# Stepwise replacements in a minibinder against a Nocardia AMP-binding enzyme

The target is an AMP-binding enzyme from Nocardia, possibly represented here by a single domain. Its site is largely helical, with strands and loops alongside, and mixes hydrophobic and charged residues.

Target sequence: MSTETIAPAVPTRTGALASVTHFDPAAIAVSTPDGDLTYGELDSWSNRLARVLLDNGAGPGTTVAMAVEPTIESAVTRWAIAKSGATPVLAASGPAAVESAALGVTTYARRGELTDAIGWLVLDDRSMLVRYLTGSDAPITDAEREPMRRAS

Starting binder sequence (94 residues): MKMTRRDRRRIMRKVKRRARRYLAAAERAGLPKGDDPHDYFPGRSFFLFFAAIVALVKKHQPADVDHEDFVEFMAEVIDAIFELAAERLRARRQ

Predicted complex (target, then binder):
Amino acid sequence: MSTETIAPAVPTRTGALASVTHFDPAAIAVSTPDGDLTYGELDSWSNRLARVLLDNGAGPGTTVAMAVEPTIESAVTRWAIAKSGATPVLAASGPAAVESAALGVTTYARRGELTDAIGWLVLDDRSMLVRYLTGSDAPITDAEREPMRRAS
Amino acid sequence: MKMTRRDRRRIMRKVKRRARRYLAAAERAGLPKGDDPHDYFPGRSFFLFFAAIVALVKKHQPADVDHEDFVEFMAEVIDAIFELAAERLRARRQ
């Protein structure tokens, strides 16, 4: 028996995702004028992005800068950062916060306005899409999250 | 299990039809804002469109296609989509 309650919550940890989604992958997690993202899609994309983040130095004890749009991009990015064990920091918080981040996540349109002091993952870059598709969308494991035991 | 050439062609036709519809709609909505094929896919449009493309491929591919073959075909799909976008940009420059 599954719950049908829709809760647009962002998980605090990977384990919380299973308890937060209320377990209908077809339910709408994020709604925008341009379309919707289901919990299944959010889970899948964020698991894939989390693996990319882990491969690029994110993980417990690190921060990841965010310079993305507020709805779908933000949801996918926040869930991915949470699943990696890192802490998000908004690029708008200022240069010092950004420059201390392990890396950042942004979009093609915004990359040019951002510092070169850290590396940036560009979500809508062609090469990122291939990396998404070569990665697993299974839940992130505790072993994958630990810096000394990362599998690429 | 590998996808046959026939399956690849059949699915690619469906992908291109969906992509042409998207690109035409994007132009009606005022995209692209720049001169790069990537400008057809800003932010959330990237996620919505490519999620739909992945779903389309998975819906129509044989049930037991192995992951490696799926990844290889998806690379071809992505290349084809960006080439369609590039063609539309070139046509607008005429």
């Amino acid at each position: 028996m599954s719950t049908e309650t829709i809760a647009p919550a962002v998980p605090t940890r990977t384990g919380a995702l299973a308890s937060v989604t209320h377990f209908d992958p077809a339910a709408i997690a994020v709604s925008t004028p341009d379309g919707d993202l289901t919990y299944g899609e959010l889970d899948s994309w964020s698991n894939r992005l989390a693996r990319v983040l882990l491969d690029n130095g994110a993980g417990p004890g690190t921060t990841v800068a965010m310079a993305v749009e507020p709805t779908i991009e933000s949801a996918v990015t926040r869930w991915a950062i949470a699943k990696s064990g890192a802490t998000p920091v908004l690029a708008a918080s200022g240069p010092a916060a950004v420059e201390s981040a392990a890396l950042g996540v942004t979009t093609y349109a915004r990359r040019g306005e951002l510092t070169d002091a850290i590396g940036w993952l560009v979500l809508d870059d062609r090469s990122m899409l291939v990396r998404y598709l070569t990665g697993s969308d299974a839940p992130i494991t505790d072993a994958e999250r630990e810096p000394m035991r990362r599998a690429s | 299990m590998k996808m046959t050439r026939r399956d690849r062609r059949r699915i690619m036709r469906k992908v291109k039809r969906r992509a042409r519809r998207y690109l035409a709609a994007a132009e009606r909505a005022g995209l692209p804002k720049g001169d790069d094929p990537h400008d057809y896919f800003p932010g959330r449009s990237f996620f919505l469109f490519f999620a739909a493309i992945v779903a389309l491929v998975k819906k129509h591919q044989p049930a037991d296609v192995d992951h490696e073959d799926f990844v290889e075909f998806m690379a071809e799909v992505i290349d084809a989509i960006f080439e369609l976008a590039a063609e539309r940009l070139r046509a607008r420059r005429q």

On the target, Trp45, Ile72, Val76, Leu129, Val130 and Leu133 offer nonpolar surface, Asp34, Glu73 and Asp124 are acidic, and Arg48 and Arg126 are basic. All structures and outcomes here are computed, and none is measured. At each step a script makes one or more replacements in the parent, meaning the best design so far.

## 1. D79E

In helix 4, binder Asp79 forms a salt bridge with target Arg126. With D79E, the predicted association with the target seems to hold. The longer Glu79 keeps the charge but has no persistent partner, which suggests that the bridge contributes little. The starting design remains the parent.

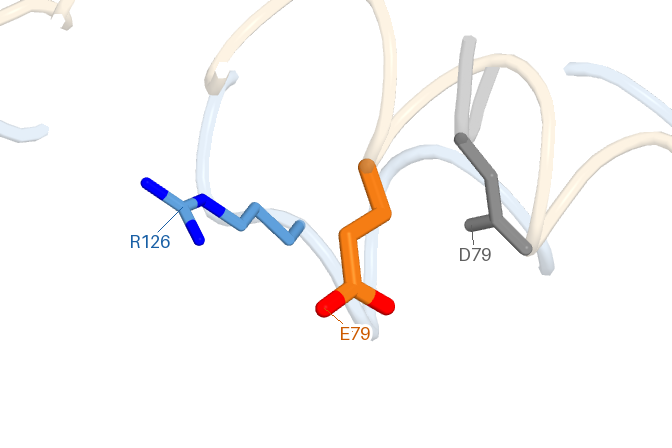
D79E beside target Arg126, with the old side chain in gray, the new one in orange and the target in blue. Only one of the repeated predictions is pictured each time, with dashes for its possible hydrogen bonds; the text follows the consensus of the predictions, so the two can differ.

## 2. H38F/R44K

Binder His38, in helix 2, rests against target Tyr108 and Asp124, while binder Arg44, in a loop, meets target Thr32 and Ile72 and pairs with Asp34. The computed effect of H38F/R44K on binding is essentially null. Phe38 lies along target Asp124, Asp125, Arg126 and Leu129. Lys44 shifts to target Asp36 and Leu37, hydrogen bonding to the backbone of the former. The new contacts may offset those lost, and neither replacement is kept.

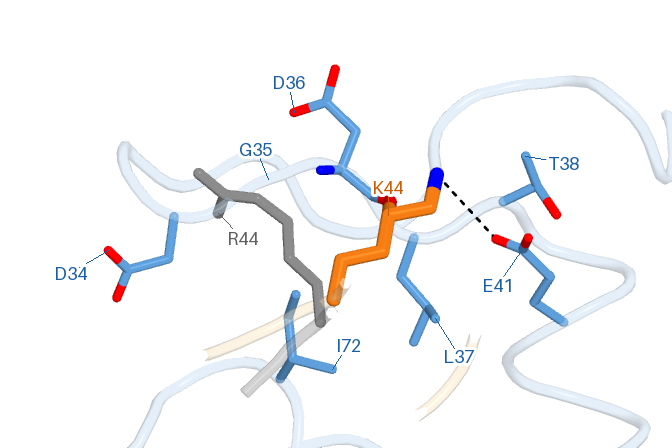
R44K near target Asp34, Asp36, Leu37 and Ile72, with the old binder superposed on the new pose.

## 3. H38F

H38F alone replaces the binder histidine that touches target Tyr108 and Asp124. This variant is predicted to bind about as well as the parent. Phe38 contacts only Asp124, so the polar imidazole appears dispensable in this background. The parent is unchanged.

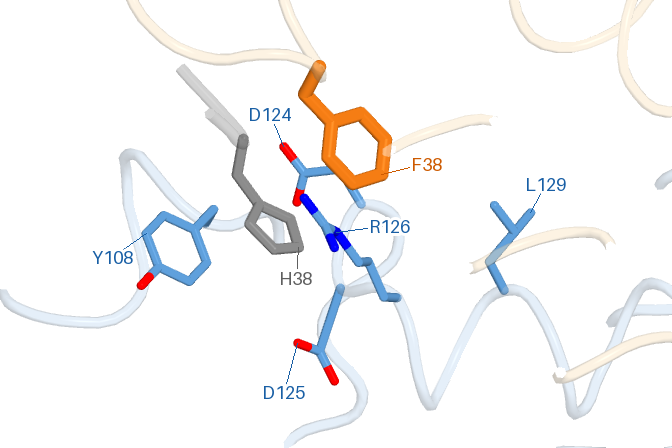
H38F with target Tyr108, Asp124, Asp125, Arg126 and Leu129.

## 4. H38R/R44E

H38R/R44E alters binder His38, next to target Tyr108 and Asp124, and reverses the charge of binder Arg44, the partner of target Asp34. The variant is modelled as a worse binder than the parent and is dropped. It cannot be placed reliably on the target, so its contacts are unknown. Repulsion between Glu44 and the acidic target residues nearby is plausible, but Arg38 could also be responsible.

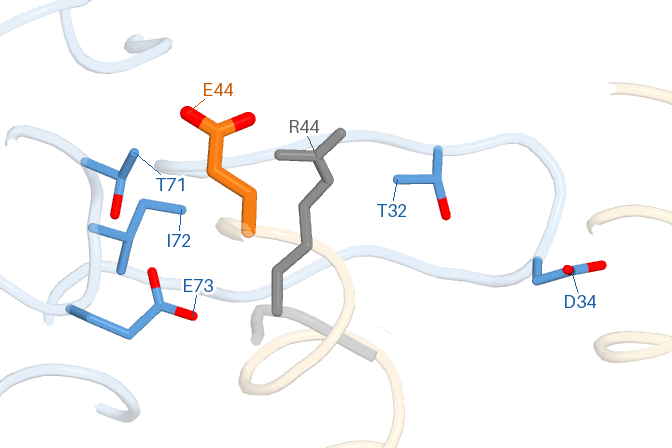
R44E with target Thr32, Asp34, Ile72 and Glu73.

## 5. A63P

Binder Ala63 lies in a loop and makes no lasting contact with the target. With A63P, the modelled association seems unchanged. Pro63 also stays clear of the interface, and the loop apparently tolerates its more restricted backbone. The replacement is not retained.

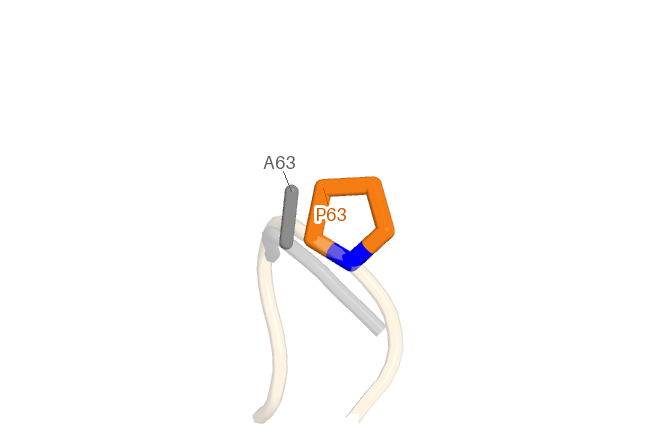
A63P, with the old binder superposed on the new pose and no target residue near enough to draw.

## 6. F46S

Binder Phe46, in helix 3, sits against target Leu123, Asp124, Leu129 and Tyr132. The predicted effect of F46S on binding is favorable, and the variant becomes the parent. Ser46 has no stable target contact at this stage, so its contacts do not explain the gain. One possibility is that the bulky ring crowds the surface or shields the charge of Asp124 from water, costs that a small polar side chain would avoid.

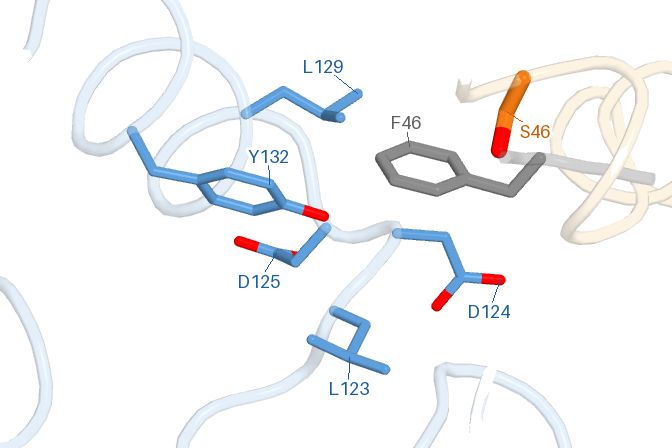
F46S with target Leu123, Asp124, Leu129 and Tyr132.

## 7. L48N

L48N replaces binder Leu48, a helix 3 residue with no consistent target contact in the parent. The variant is expected to bind less well. Asn48 only grazes target Glu41, which hardly accounts for the loss. Asparagine is more polar than leucine and less suited to a helix, so it may unsettle the binder itself. Leu48 stays.

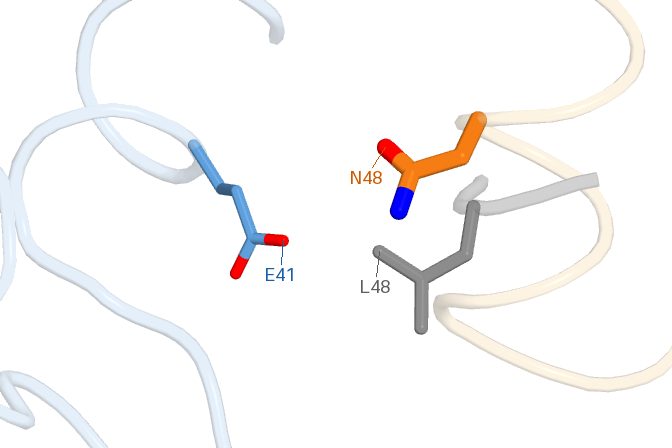
L48N beside target Glu41.

## 8. I78Y/F82R

In helix 4, binder Ile78 contacts target Arg126 and Val130, and binder Phe82 contacts target Arg126 and Leu129. The I78Y/F82R variant is predicted to be a far worse binder than the parent and is discarded. Tyr78 reaches Arg126, Leu129 and Val130, but Arg82 disengages. Losing an aromatic contact and placing a positive charge near Arg126 may both be costly, although crowding by the tyrosine cannot be excluded.

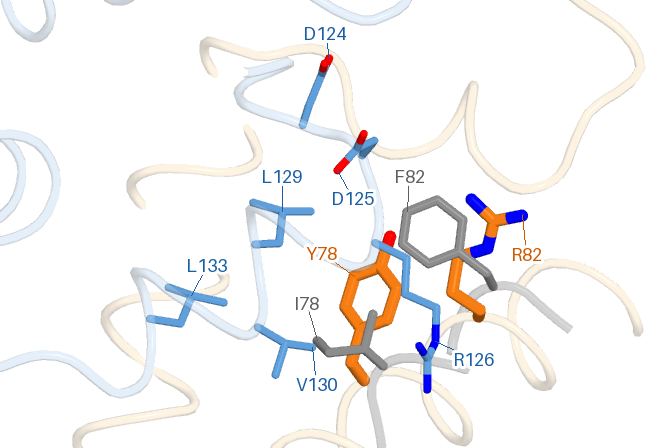
I78Y/F82R with target Arg126, Leu129, Val130 and Leu133.

## 9. M74R/A75R

Also in helix 4, binder Met74 touches target Thr134 and binder Ala75 touches target Val130. With M74R/A75R, the computed association seems to deteriorate sharply. Arg74 meets target Leu133 and hydrogen bonds to its backbone, but lies close to the like charge of target Arg48. Arg75 merely brushes Val130 and Thr134.

Elsewhere, binder His38, Gly43 and Arg44 gain contacts with target Asp125, Asp124 and Glu73, respectively, while binder Asp36 and Phe70 lose target Tyr108 and Thr134. Long cationic side chains over this largely nonpolar patch probably shift the whole binder. Neither is carried forward.

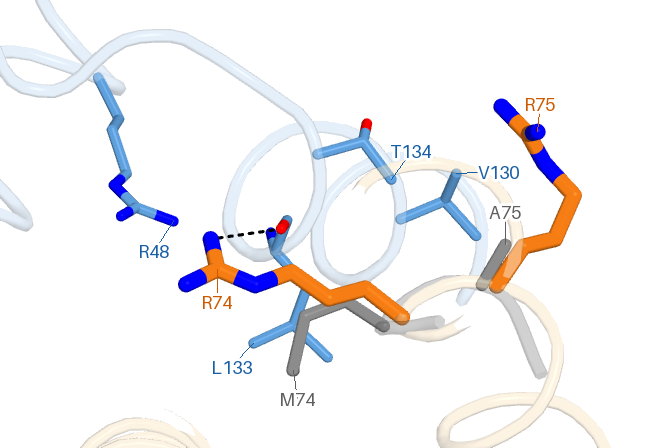
M74R/A75R with target Arg48, Val130, Leu133 and Thr134, the old binder superposed on the new pose.

## 10. H38F

H38F is now made in the parent carrying Ser46, where binder His38 rests on target Tyr108. Its predicted effect on binding is strongly unfavorable, and no dependable bound arrangement emerges. The same replacement is neutral in step 3, and the two backgrounds differ only by F46S. The binder may therefore rely more on His38 for positioning once the Phe46 ring is gone. His38 is retained.

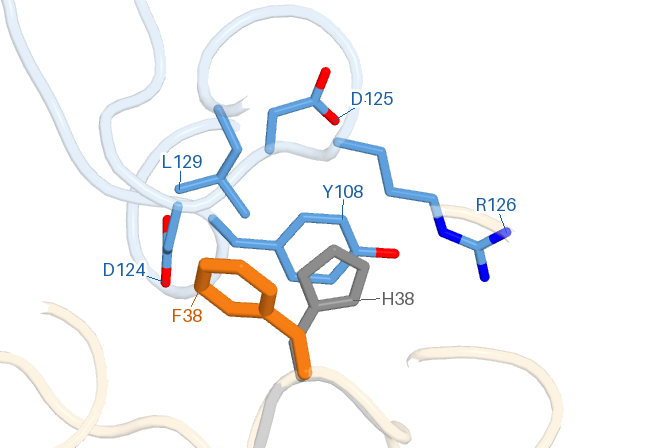
H38F near target Tyr108, Asp124 and Arg126, with the variant superposed on the earlier design's pose.

## 11. F47M/M74H

Binder Phe47, in helix 3, nestles among target Trp45, Ile72, Val76 and Tyr132, and binder Met74 touches target Thr134. The F47M/M74H variant is predicted to bind much worse and is set aside. Its placement is too uncertain to assign contacts. Flexible methionine may fill the hydrophobic patch less well, or histidine may be too polar for position 74, but the effects cannot be separated.

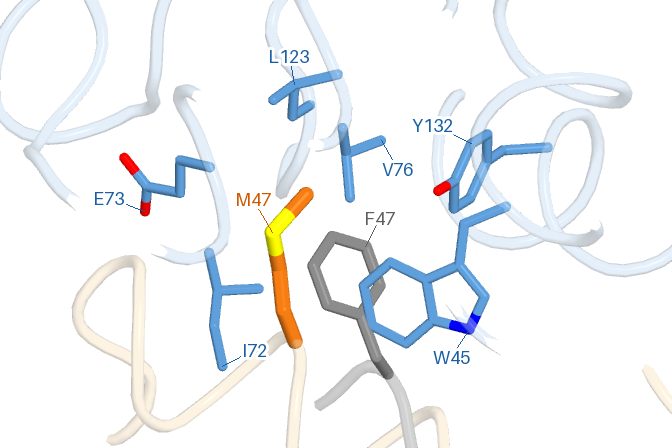
F47M with target Trp45, Ile72, Val76 and Tyr132.

## 12. F41Y/V54W

Binder Phe41, in helix 2, just skims target Asp124, and binder Val54, in helix 3, contacts target Leu133. The F41Y/V54W variant is modelled as a better binder than the parent, and both replacements are carried forward.

Tyr41 remains marginal, whereas Trp54 spreads across target Trp45, Arg48 and Leu133 and hydrogen bonds to the Leu133 backbone. The backbone of binder Phe47 gains a hydrogen bond to target Glu73, and binder Met74 reaches Leu133, although binder Asp79 loses its salt bridge. The indole, with its broad face and donor NH, is the likelier source of the gain, but this step does not isolate it.

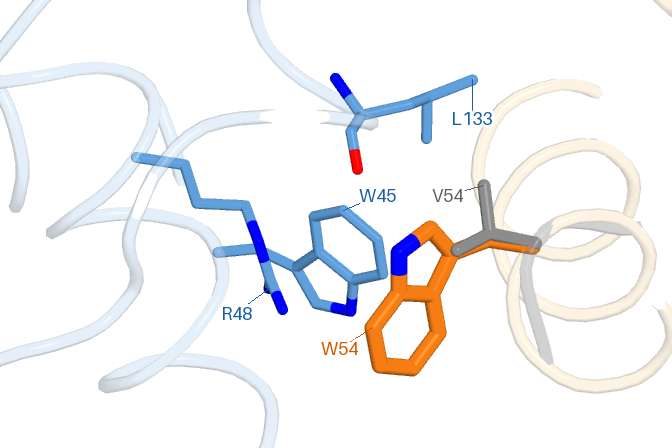
V54W with target Trp45, Arg48 and Leu133, the old binder superposed on the new pose.

## 13. R44Q

In this parent, binder Arg44 makes only glancing contact with target Asp34, Pro70 and Glu73. With R44Q, the predicted association seems to hold. Gln44 settles against target Thr32, Pro70 and Thr71, and the bridge from binder Asp79 to target Arg126 returns. A positive charge at this loop position thus appears unnecessary here. The parent keeps Arg44.

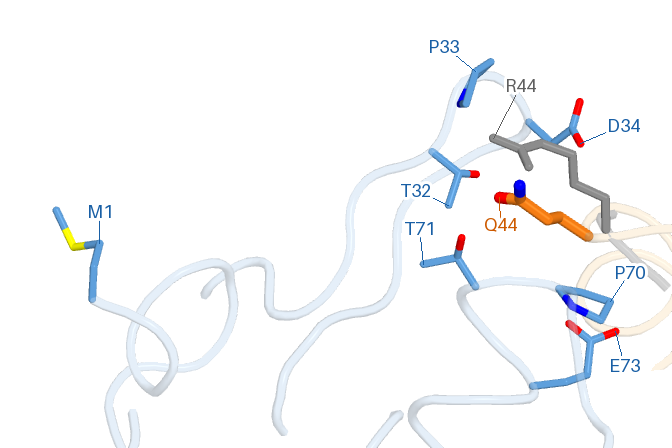
R44Q with target Thr32, Asp34, Pro70, Thr71 and Glu73.

## 14. A51I

Binder Ala51, in helix 3, lies against target Trp45. The computed effect of A51I on binding is favorable, making this variant the parent. Ile51 contacts the same tryptophan, while binder Phe47 trades Trp45 for target Leu123 and binder Leu48 reaches target Asp34. The larger aliphatic side chain probably covers the indole more fully and slightly reseats the helix.

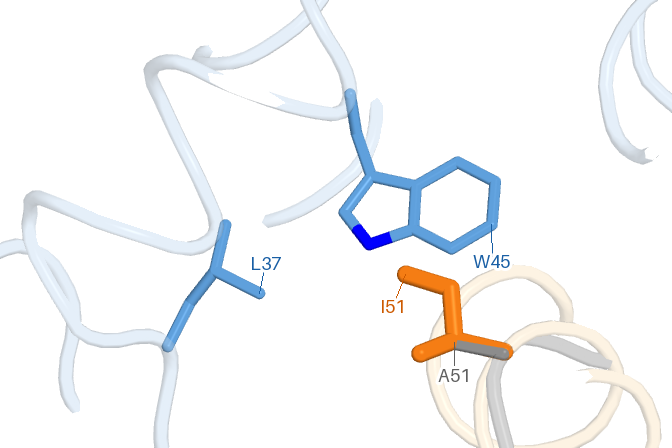
A51I with target Leu37 and Trp45.

## 15. W54V

W54V restores the original residue in place of binder Trp54, which contacts target Trp45 and Leu133 and hydrogen bonds to the Leu133 backbone. This variant is expected to bind more weakly. Val54 still touches both residues, but the hydrogen bond disappears, and binder His67 and Met74 lose target Thr134 and Leu133, respectively. Because binder Tyr41 is unchanged, the comparison isolates a benefit of Trp54, plausibly from both its size and its hydrogen bond. Trp54 stays.

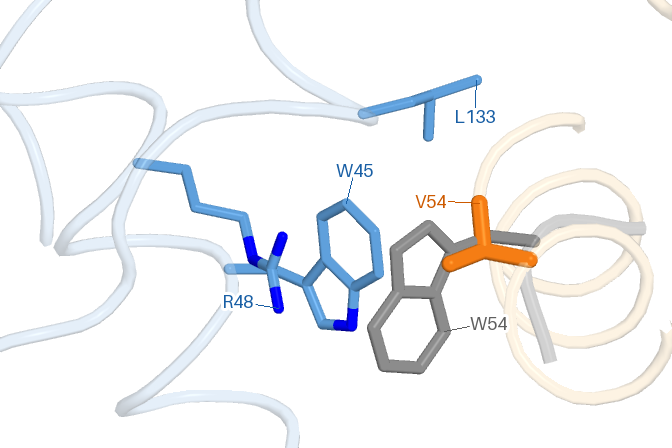
W54V with target Trp45, Arg48 and Leu133.

## 16. F47L

Binder Phe47 now contacts target Ile72, Glu73, Val76, Leu123 and Tyr132, and its backbone hydrogen bonds to Glu73. The F47L variant is predicted to be about as good a binder as the parent. Leu47 gives up Ile72 and Leu123 but preserves the rest, including the hydrogen bond. A hydrophobic side chain without a ring seems sufficient in this background. The parent is unchanged.

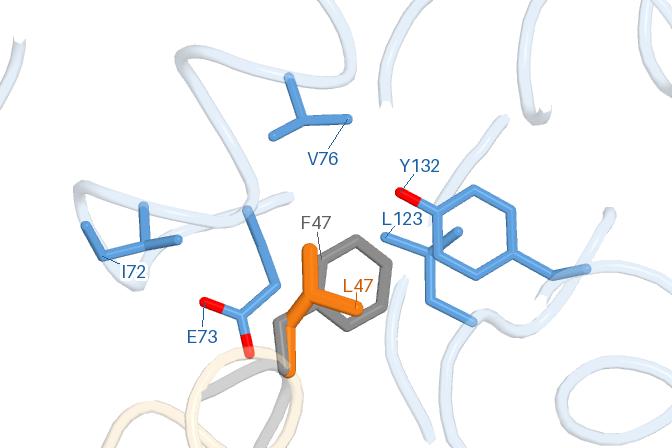
F47L with target Ile72, Glu73, Val76, Leu123 and Tyr132.

## 17. H38L/I78F

Binder His38 touches target Tyr108 and Asp124 and hydrogen bonds to the Asp124 backbone, while binder Ile78 fits against target Arg126, Leu129 and Val130. With H38L/I78F, the modelled association seems to deteriorate greatly, and the variant is dropped. No trustworthy complex is obtained. The leucine side chain cannot make the histidine's hydrogen bond, and phenylalanine may be too bulky at position 78. Either explanation would agree with earlier steps, but neither is isolated.

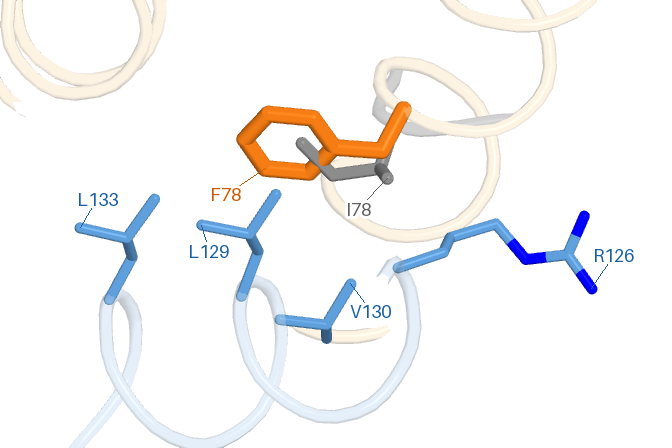
I78F with target Arg126, Leu129, Val130 and Leu133.

## Final design and preferences of the target

The best design is the one from step 14. It carries F41Y/F46S/A51I/V54W and is predicted to bind far better than the starting design, with a confidently modelled interface.

Final binder sequence: MKMTRRDRRRIMRKVKRRARRYLAAAERAGLPKGDDPHDYYPGRSSFLFFIAIWALVKKHQPADVDHEDFVEFMAEVIDAIFELAAERLRARRQ

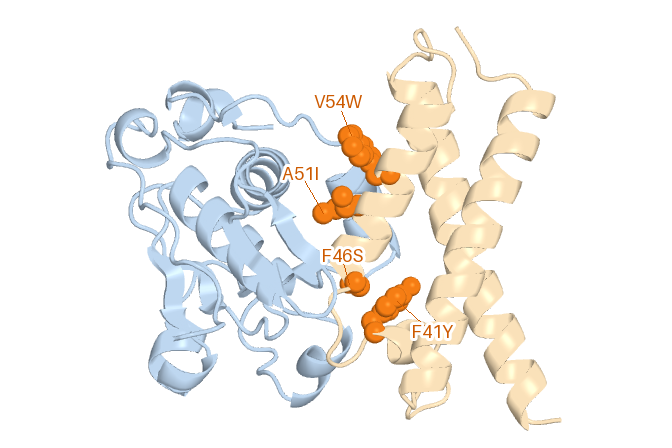
The final complex, with the target in pale blue, the binder in pale orange and the side chains that differ from the start as orange spheres.

The predictions favor a hydrophobic face on binder helix 3. This means phenylalanine or leucine at 47 against target Val76 and Tyr132, isoleucine at 51 on target Trp45, and tryptophan at 54 spanning target Trp45 and Leu133. Leucine fares better than asparagine at binder position 48. Binder position 46 is the exception, favoring serine over phenylalanine, and in the final model Ser46 hydrogen bonds to target Glu73.

On binder helix 4, the predictions favor keeping nonpolar Met74, Ala75, Ile78 and Phe82 along the target helix that bears Arg126, Val130 and Thr134. Once Ser46 is present, they also favor binder His38 beside target Tyr108 and Asp124. Binder positions 44, 63 and 79 tolerate some variation, and the contribution of binder Tyr41 is unresolved. The models argue against a nonpolar replacement for His38 in this background and, on evidence from paired replacements only, against arginines on the contact face of helix 4 or an aromatic ring at position 78.